# Side-chain swaps in a minibinder against bacterial DinB

Our target was the bacterial damage-inducible protein DinB, or possibly one domain of it: MRRELRPRGRGIPVPRGPVAQTECEREADMTNQEFFVQRLKAEAPAFVKVVKAVPAERADYRPHPKSRSAAELAWMLAGSATSAVTLLEKHRADWSEPKANGGVATAAAALEKAQAQLLERAARVDKNAWEQEAEFVMDGHVAWKAPLGEMMWGLLFDAVHHRGQLSTYIRPMGGKVPSIYGPSADDPGA

Our starting design was this 88-residue minibinder: GFEDFKRELKKLVREFKKAHDAADPGDLDDVREEEARQVAKLAKKLNKEQQPKLMEAFFEDMQEEFGNGFATTMEAFLVAKLIKKRLQ

Computed backbone of the complex, before any changes:
Amino acid sequence: MRRELRPRGRGIPVPRGPVAQTECEREADMTNQEFFVQRLKAEAPAFVKVVKAVPAERADYRPHPKSRSAAELAWMLAGSATSAVTLLEKHRADWSEPKANGGVATAAAALEKAQAQLLERAARVDKNAWEQEAEFVMDGHVAWKAPLGEMMWGLLFDAVHHRGQLSTYIRPMGGKVPSIYGPSADDPGA
Amino acid sequence: GFEDFKRELKKLVREFKKAHDAADPGDLDDVREEEARQVAKLAKKLNKEQQPKLMEAFFEDMQEEFGNGFATTMEAFLVAKLIKKRLQ
């Protein structure tokens, strides 16, 4: 069904105007923004699943004194999602070291709320805005300038990394590691 | 002038990149501490108005040398926290 990738030949007139060409172009030319939203929608449940799998009574666990604790990673995931929403709204996010503002259950709720906002706003932001420069500010300093979309992908990949880090803590804490990608990245039950 | 400090800072970040690339993962904390020590030494020569400008330059130089992105931003932030601690 990948219709003729190079059907090509080509130049075949499209009856009824370019409807077929338009559909092919949308499928083949999905914007970076649209792909981000699609990917985020697929990824979002796994983030919440991992945070909820942290045993609350062991959230101070860290595998090494130099490592972040499970609580710190959980709040980092929630903070990253919140920062992404702020970037979409303002093209600028002031970030500080995430602080635990409650237990892991509170972090999971904050993450769910931020992810819902992130999905909604990322789908609605102006297409030209996705390519415009945004600023990530840390401790009062502009630490990163990049197109908004580049920041969105960067934050998502960083969050996936920290989700993986957190997932490795769960079994040592006495919890059960949820399925994330499993043997198949497309099987959310795996 | 201040441009001389920015030039020296750029050298420090380039040296950091080399040390960072050469280090085993278990040694990265020591590499970060040494960078923070050197940048803090440079920053201590500056007044209150100039120190934030040097820190913005540090973040810019990190993006240039390590690659523009969030991972670089977080690495730079780790070092920036160590710098701030040494300036207290």

The site centred on DinB's strands and connecting loop from Phe136 to Lys145. Binder helix 3 lay against the target's His141 and Ala143, while helix 4 covered a largely hydrophobic patch that included DinB's Trp95, Phe136, Met138 and Trp144. Binder helix 2 added a salt bridge to the target's Lys66.

All the structures and outcomes here were computed, and none was checked by experiment. Each variant was built on, and compared with, the best design up to that point, which I'll call the template.

## p.Gly69Ser

We began in the binder loop between helices 3 and 4, where Gly69 just grazed DinB's Trp144. As long as serine was included, the binder was predicted to track the template closely, so the swap was not kept. Ser69 made the same faint contact, suggesting that a small side chain had room there but little to do.

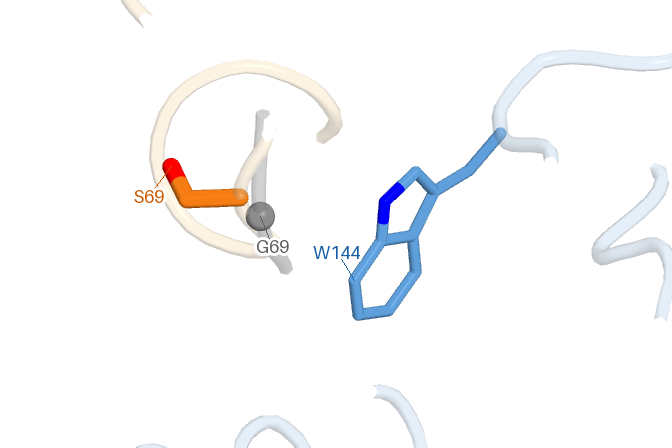
The p.Gly69Ser swap beside DinB's Trp144, with the old residue in gray, the new one in orange and the target in blue. Only one of the repeated predictions is pictured each time, with dashes for its possible hydrogen bonds; the text goes by what most predictions agree on, which may be fewer bonds.

## p.Thr73Ala

Thr73, on binder helix 4, rested against the target's Ala143 and Trp144. When alanine was put in its place, predicted binding went up, and this became the template.

Ala73 sat against DinB's Met138 and Ala143. The binder's Phe70 also reached that methionine, and its Phe77 reached the target's Asp139. Trimming a branched side chain probably let the helix settle closer.

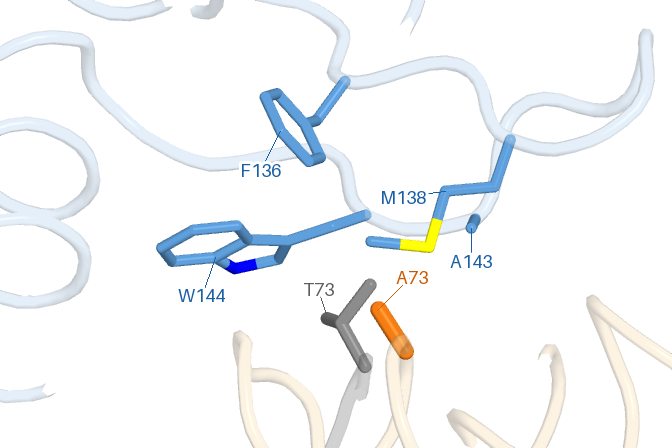
The p.Thr73Ala swap among DinB's Phe136, Met138, Ala143 and Trp144.

## p.Met55Gln/p.Phe59Val

On binder helix 3, Met55 and Phe59 both leaned on DinB's His141, and the phenylalanine also met the target's Ala143. The predicted change in binding for this pair was a large decrease, and the template stood. The variant could not be placed reliably on the target. Lost hydrophobic cover was a plausible cause, but the two swaps could not be separated.

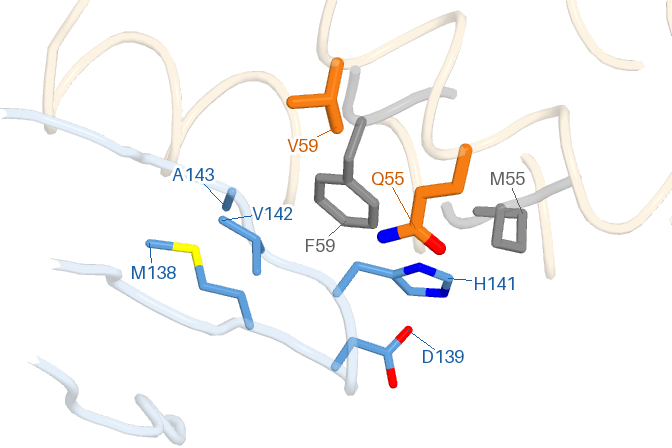
The p.Met55Gln/p.Phe59Val swaps with DinB's Met138, Asp139, His141, Val142 and Ala143.

## p.Phe59Asp

Here the binder's Phe59 changed alone, trading its ring against DinB's His141 and Ala143 for a short acid. Once the swap was made, the modelled interaction was undermined, and the variant was dropped. Asp59 hydrogen-bonded to the histidine and still touched the alanine. Apparently that bond did not repay the loss of a broad nonpolar surface.

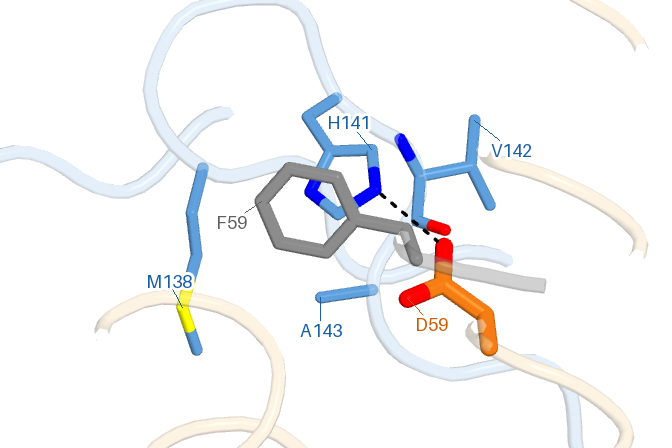
The p.Phe59Asp swap with DinB's Met138, His141, Val142 and Ala143.

## p.Ala73Ile

Back on helix 4, the binder's Ala73 faced the target's Met138 and Ala143. Computed against the template, isoleucine came out strongly negative for binding, so alanine stayed. No trustworthy arrangement of the complex emerged. A bulky, branched side chain may have propped the helix away from the strands.

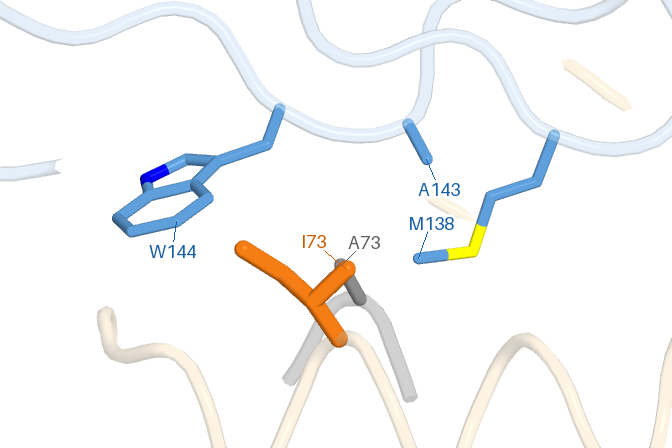
The p.Ala73Ile swap facing DinB's Met138, Ala143 and Trp144.

## p.Asn68Ala

Asn68, in the binder's loop, hydrogen-bonded to the backbone of DinB's Lys145. With alanine included there, the binder was expected to outbind the template, and the swap was carried forward.

Ala68 only brushed the target's Trp144 and Lys145. However, the binder's Gln63 gained hydrogen bonds to the backbone of DinB's Val142 and Lys145 and packed against its Ala143, while binder Met55 eased off target His141. The asparagine may have been occupying a stretch of strand that the glutamine could use better.

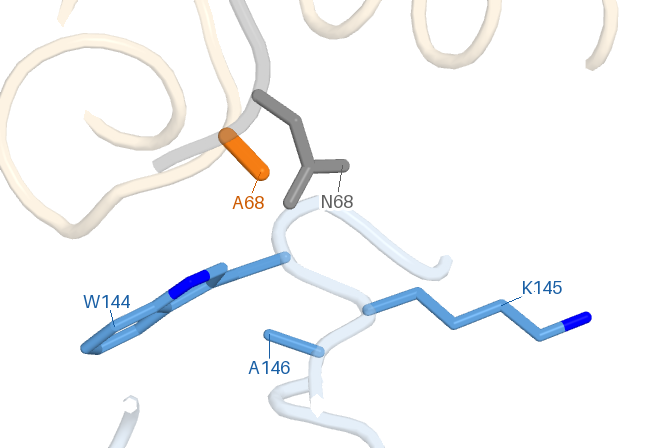
The p.Asn68Ala swap alongside DinB's Trp144, Lys145 and Ala146.

## p.Phe59Met/p.Phe70His

Two binder rings changed together. Phe59 on helix 3 touched DinB's His141 and Ala143, and Phe70 on helix 4 nestled among DinB's Trp95, Phe136, Met138, Trp144 and Asp158. When both swaps were applied, predicted binding fell steeply, and neither was kept.

The complex was too uncertain for us to read contacts. A polar histidine may have suited that mostly hydrophobic pocket poorly, although the methionine could also have contributed.

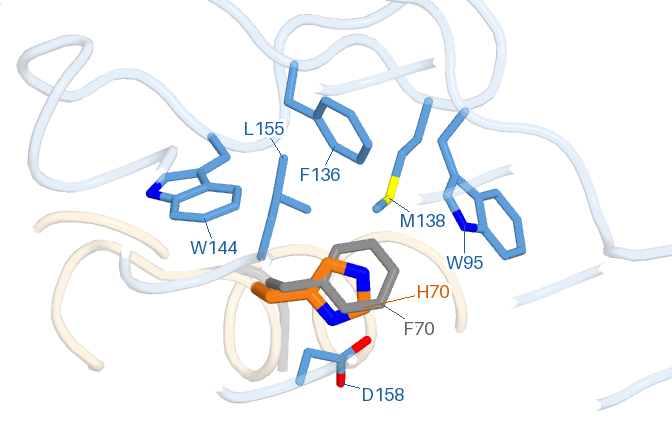
The p.Phe70His swap among DinB's Trp95, Phe136, Met138, Trp144, Leu155 and Asp158.

## p.Met55Trp

In this template, Met55 on binder helix 3 only skimmed the target's His141. For tryptophan, the computed change in binding was a large decrease, and methionine remained. The variant found no dependable position on DinB. Perhaps the rigid double ring could not fit where a flexible chain had, but the old, light contact did not explain so large a loss.

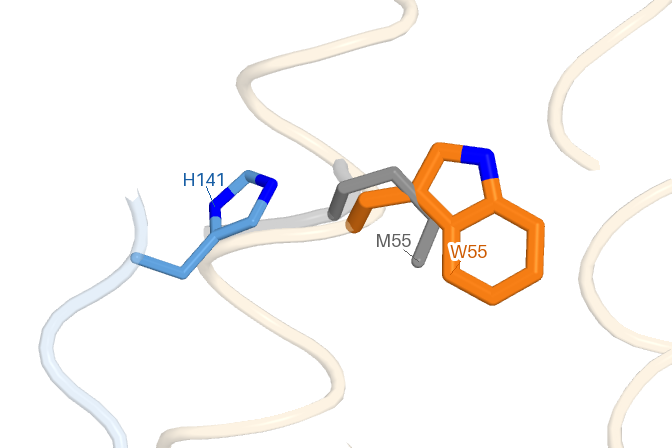
The p.Met55Trp swap near DinB's His141, with the variant laid onto the earlier design's pose.

## p.Glu56Asp

Next door on the binder, Glu56 made only glancing contact with DinB's His141. Once it was shortened to aspartate, the predicted interaction was strengthened, giving us a new template.

Asp56 hydrogen-bonded to that histidine, and the binder's Met55 packed against it again, though binder Gln63 lost its packing on target Trp144. The shorter chain likely held the same charge at a better distance from the histidine ring.

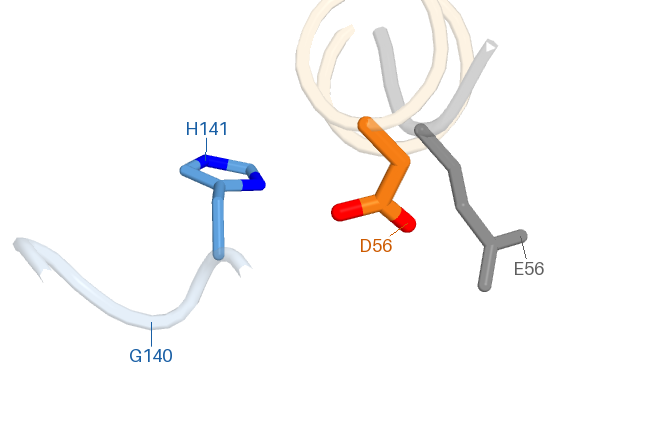
The p.Glu56Asp swap beside DinB's Gly140 and His141.

## p.Asp29Glu

Over on helix 2, the binder's Asp29 formed the salt bridge with DinB's Lys66. Computed against the template, glutamate was flat for binding and was not adopted.

Glu29 held no lasting contact. Binder Phe77 gained the target's Glu97, while binder Phe70 and Met74 lost the target's Leu155 and Met138, respectively. The bridge seemed to be worth little, as is common for charges exposed to water.

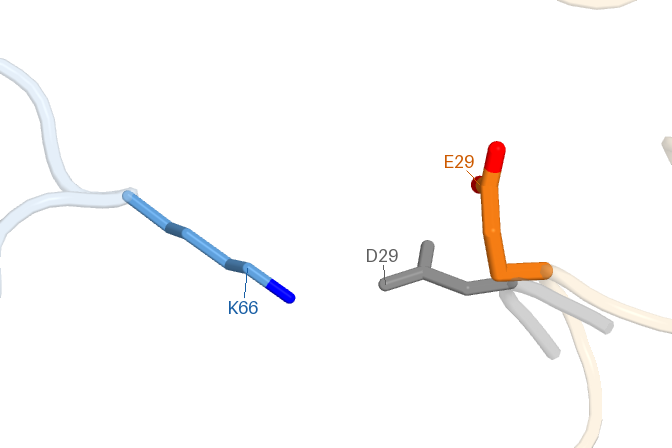
The p.Asp29Glu swap near DinB's Lys66.

## p.Ala73Val

This swap added two methyl groups where the binder's Ala73 met DinB's Met138 and Ala143. As long as valine was present, the binder was predicted to underperform the template by a wide margin, so it was set aside.

Val73 touched more of the target, adding Phe136 and Trp144. Yet the binder's Gln63 lost its bond to DinB's Lys145 backbone, and binder Phe70 and Phe77 came off target Met138 and Asp139. The extra bulk seemed to act as a wedge, gaining contacts at its neighbours' expense.

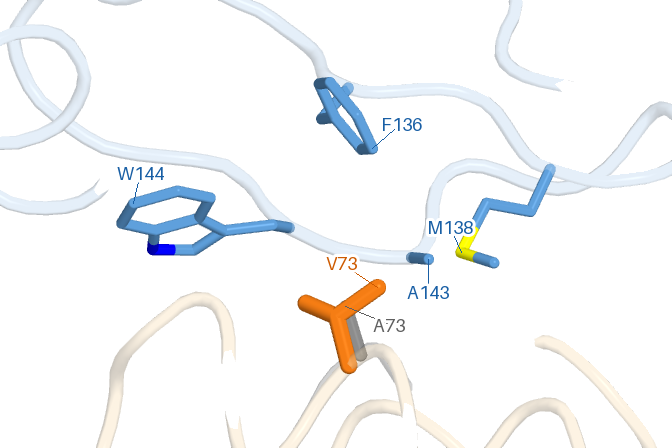
The p.Ala73Val swap among DinB's Phe136, Met138, Ala143 and Trp144.

## p.Gln63Trp

Gln63, on binder helix 3, hydrogen-bonded to the backbone of DinB's Val142, Ala143 and Lys145, and also packed against that alanine. When tryptophan was substituted, modelled binding dropped sharply, and the template was unchanged. Trp63 lay on the target's Val142 and Ala143 without those bonds. Exposed strand backbone probably needed a partner that could both donate and accept hydrogen bonds, as an amide can.

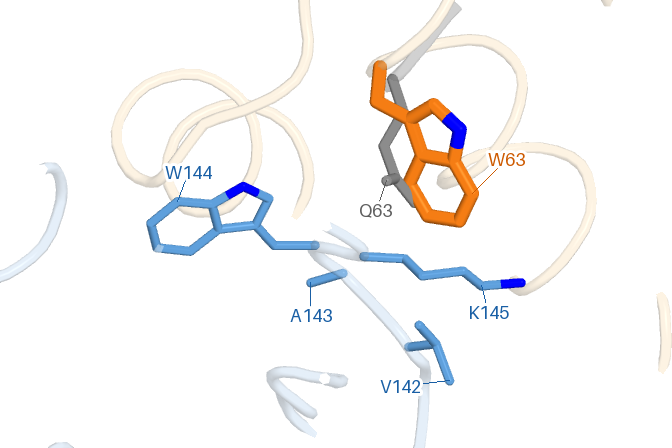
The p.Gln63Trp swap along DinB's Val142, Ala143, Trp144 and Lys145.

## p.Met55Arg

The binder's Met55, now resting on DinB's His141, was exchanged for a long, positive side chain. The predicted effect on binding was a large decrease, and the swap was discarded.

Arg55 kept the histidine contact, and binder Asp56 packed there too. The arginine also formed a salt bridge with the target's Asp139, but the binder's Lys84 lost its own bridge to that residue. One bridge may simply have displaced another, while bringing charge into a spot better suited to methionine.

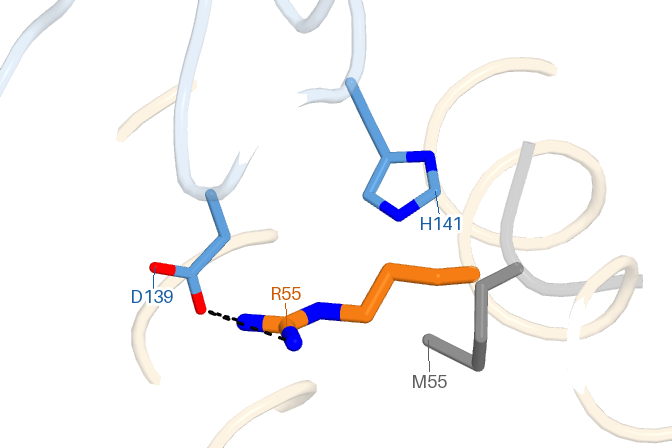
The p.Met55Arg swap with DinB's Asp139 and His141.

## p.Asp29Glu/p.Asp56Leu

Two binder aspartates changed here: Asp29, paired with DinB's Lys66, and Asp56, hydrogen-bonded to DinB's His141. Once both swaps were made, the computed interaction was severely weakened, and the template stood.

Each new residue barely reached its old partner, and binder Met74 lost target Met138. Since p.Asp29Glu alone had been neutral on this template, the leucine and its missing hydrogen bond were the likelier cause.

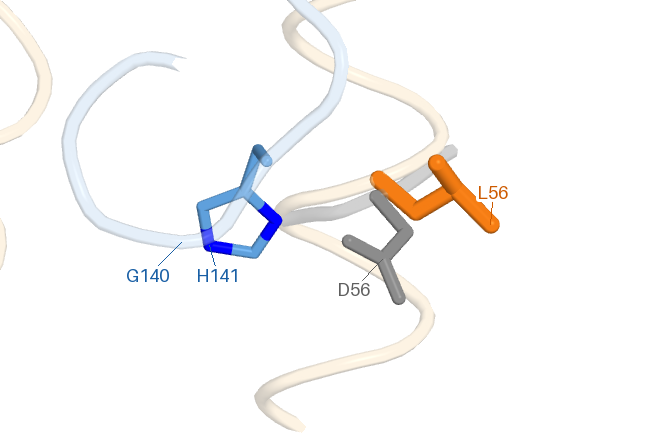
The p.Asp56Leu swap beside DinB's Gly140 and His141.

## p.Gly69Asp

We returned to the binder's loop, where Gly69 lightly touched DinB's Trp144. Set against the template, aspartate came out level in predicted binding and was not retained.

Asp69 stayed just as peripheral. The binder gained hydrogen bonds from its Ala68 backbone to target Trp144 and from its Lys84 to target His141, and its Phe77 met target Glu97. Why these additions brought no benefit was unclear.

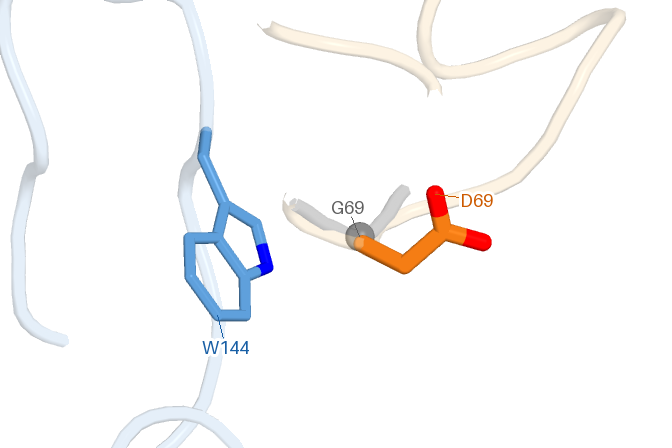
The p.Gly69Asp swap beside DinB's Trp144.

## p.Asp29Gln

This swap removed the charge with which the binder's Asp29 paired with DinB's Lys66. With glutamine included, the binder was expected to keep pace with the template, which stayed in place. Gln29 found no stable partner, and binder Phe70 slipped off target Leu155. Again the salt bridge looked dispensable.

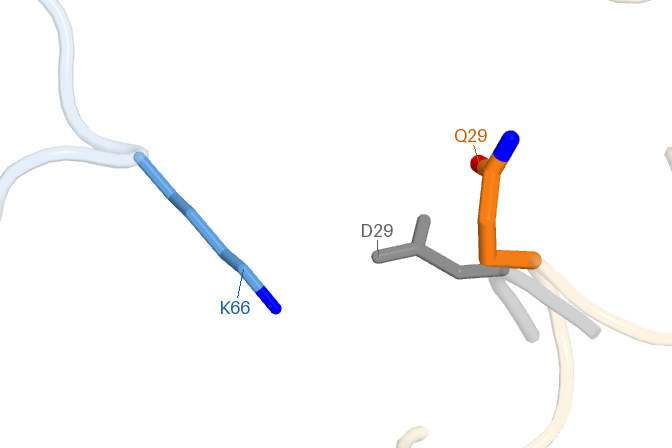
The p.Asp29Gln swap near DinB's Lys66.

## p.Ala73Met

A long, unbranched side chain replaced the binder's Ala73 against DinB's Met138 and Ala143. When this swap was applied, predicted binding went far down, and alanine was retained. Met73 additionally reached the target's Phe136 and Trp144, but binder Phe70 and Phe77 lost target Met138 and Asp139, just as with valine. That pointed to size, more than branching, as the problem.

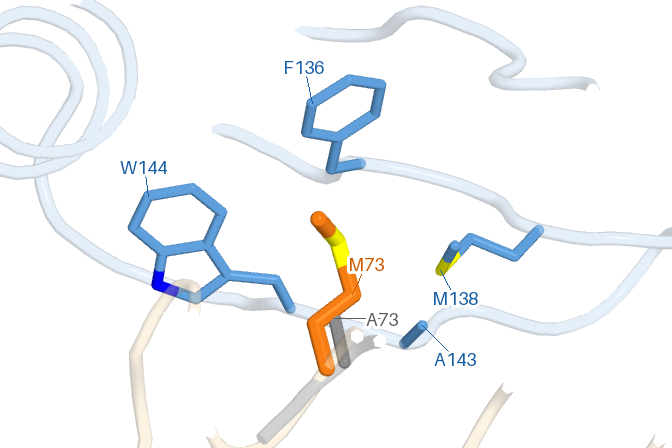
The p.Ala73Met swap among DinB's Phe136, Met138, Ala143 and Trp144.

## p.Pro52Asn/p.Gly69Ser

Pro52 on binder helix 3 hardly touched DinB's His141, and Gly69 in the binder's loop hardly touched DinB's Trp144. The predicted change in binding for the pair was an increase, and both swaps were carried forward.

Asn52 and Ser69 remained equally marginal, so contacts did not explain the gain. Serine alone had been neutral on an earlier template, and removing proline might have relaxed the helix, but p.Pro52Asn was never tested by itself.

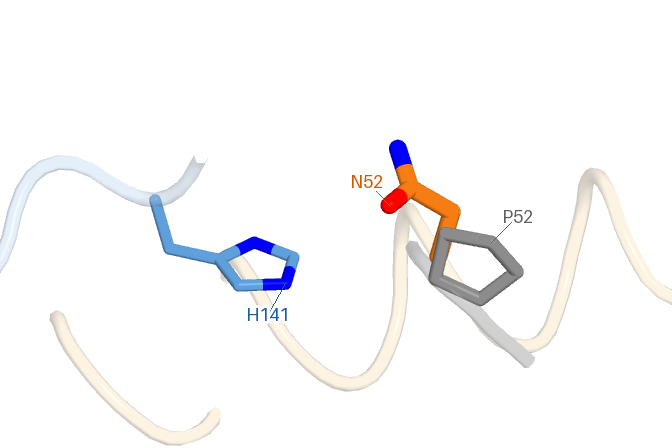
The p.Pro52Asn swap near DinB's His141.

## The design with p.Pro52Asn/p.Glu56Asp/p.Asn68Ala/p.Gly69Ser/p.Thr73Ala

That variant was the best overall, with a confidently modelled interface and predicted binding far better than the start's.

Its sequence was: GFEDFKRELKKLVREFKKAHDAADPGDLDDVREEEARQVAKLAKKLNKEQQNKLMDAFFEDMQEEFGASFATAMEAFLVAKLIKKRLQ

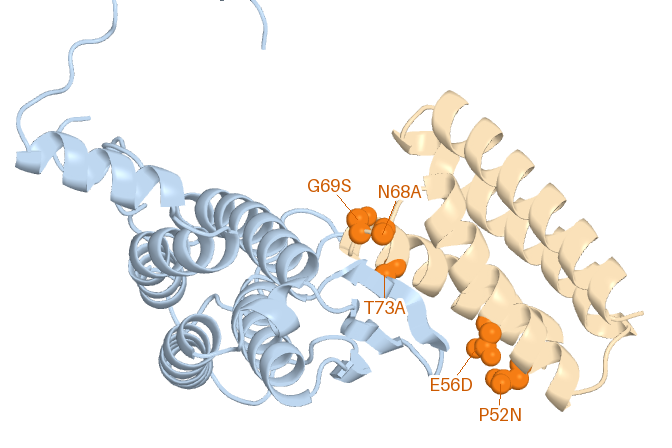
The whole final complex, with DinB in pale blue, the binder in pale orange and the side chains that differ from the start as orange spheres.

## What DinB wanted from a binder

On binder helix 4, the predictions favored large hydrophobic side chains around one very small one. Phe70, Met74 and Phe77 covered the patch around DinB's Trp95 and Met138, while binder position 73 did best as alanine. The binder's Lys81 and Lys84 formed salt bridges with the target's Glu97 and Asp139, though these lysines, like binder Met74 and Phe77, were never swapped.

On binder helix 3, the predictions favored methionine at 55, phenylalanine at 59 and a short hydrogen-bonding acid at 56, all gathered around DinB's His141. They also favored glutamine at binder position 63 to engage the target's backbone, with alanine preferred over asparagine at nearby binder position 68. Binder positions 29 and 69 tolerated the single swaps tried, and asparagine at 52 was favored in combination with serine at 69.

The things to avoid in the binder, by these predictions, were bulk at 73, a large ring or positive charge at 55, an acid at 59, and hydrophobic replacements for the hydrogen bonds at 56 and 63. A new contact always had to be weighed against what its neighbours lost.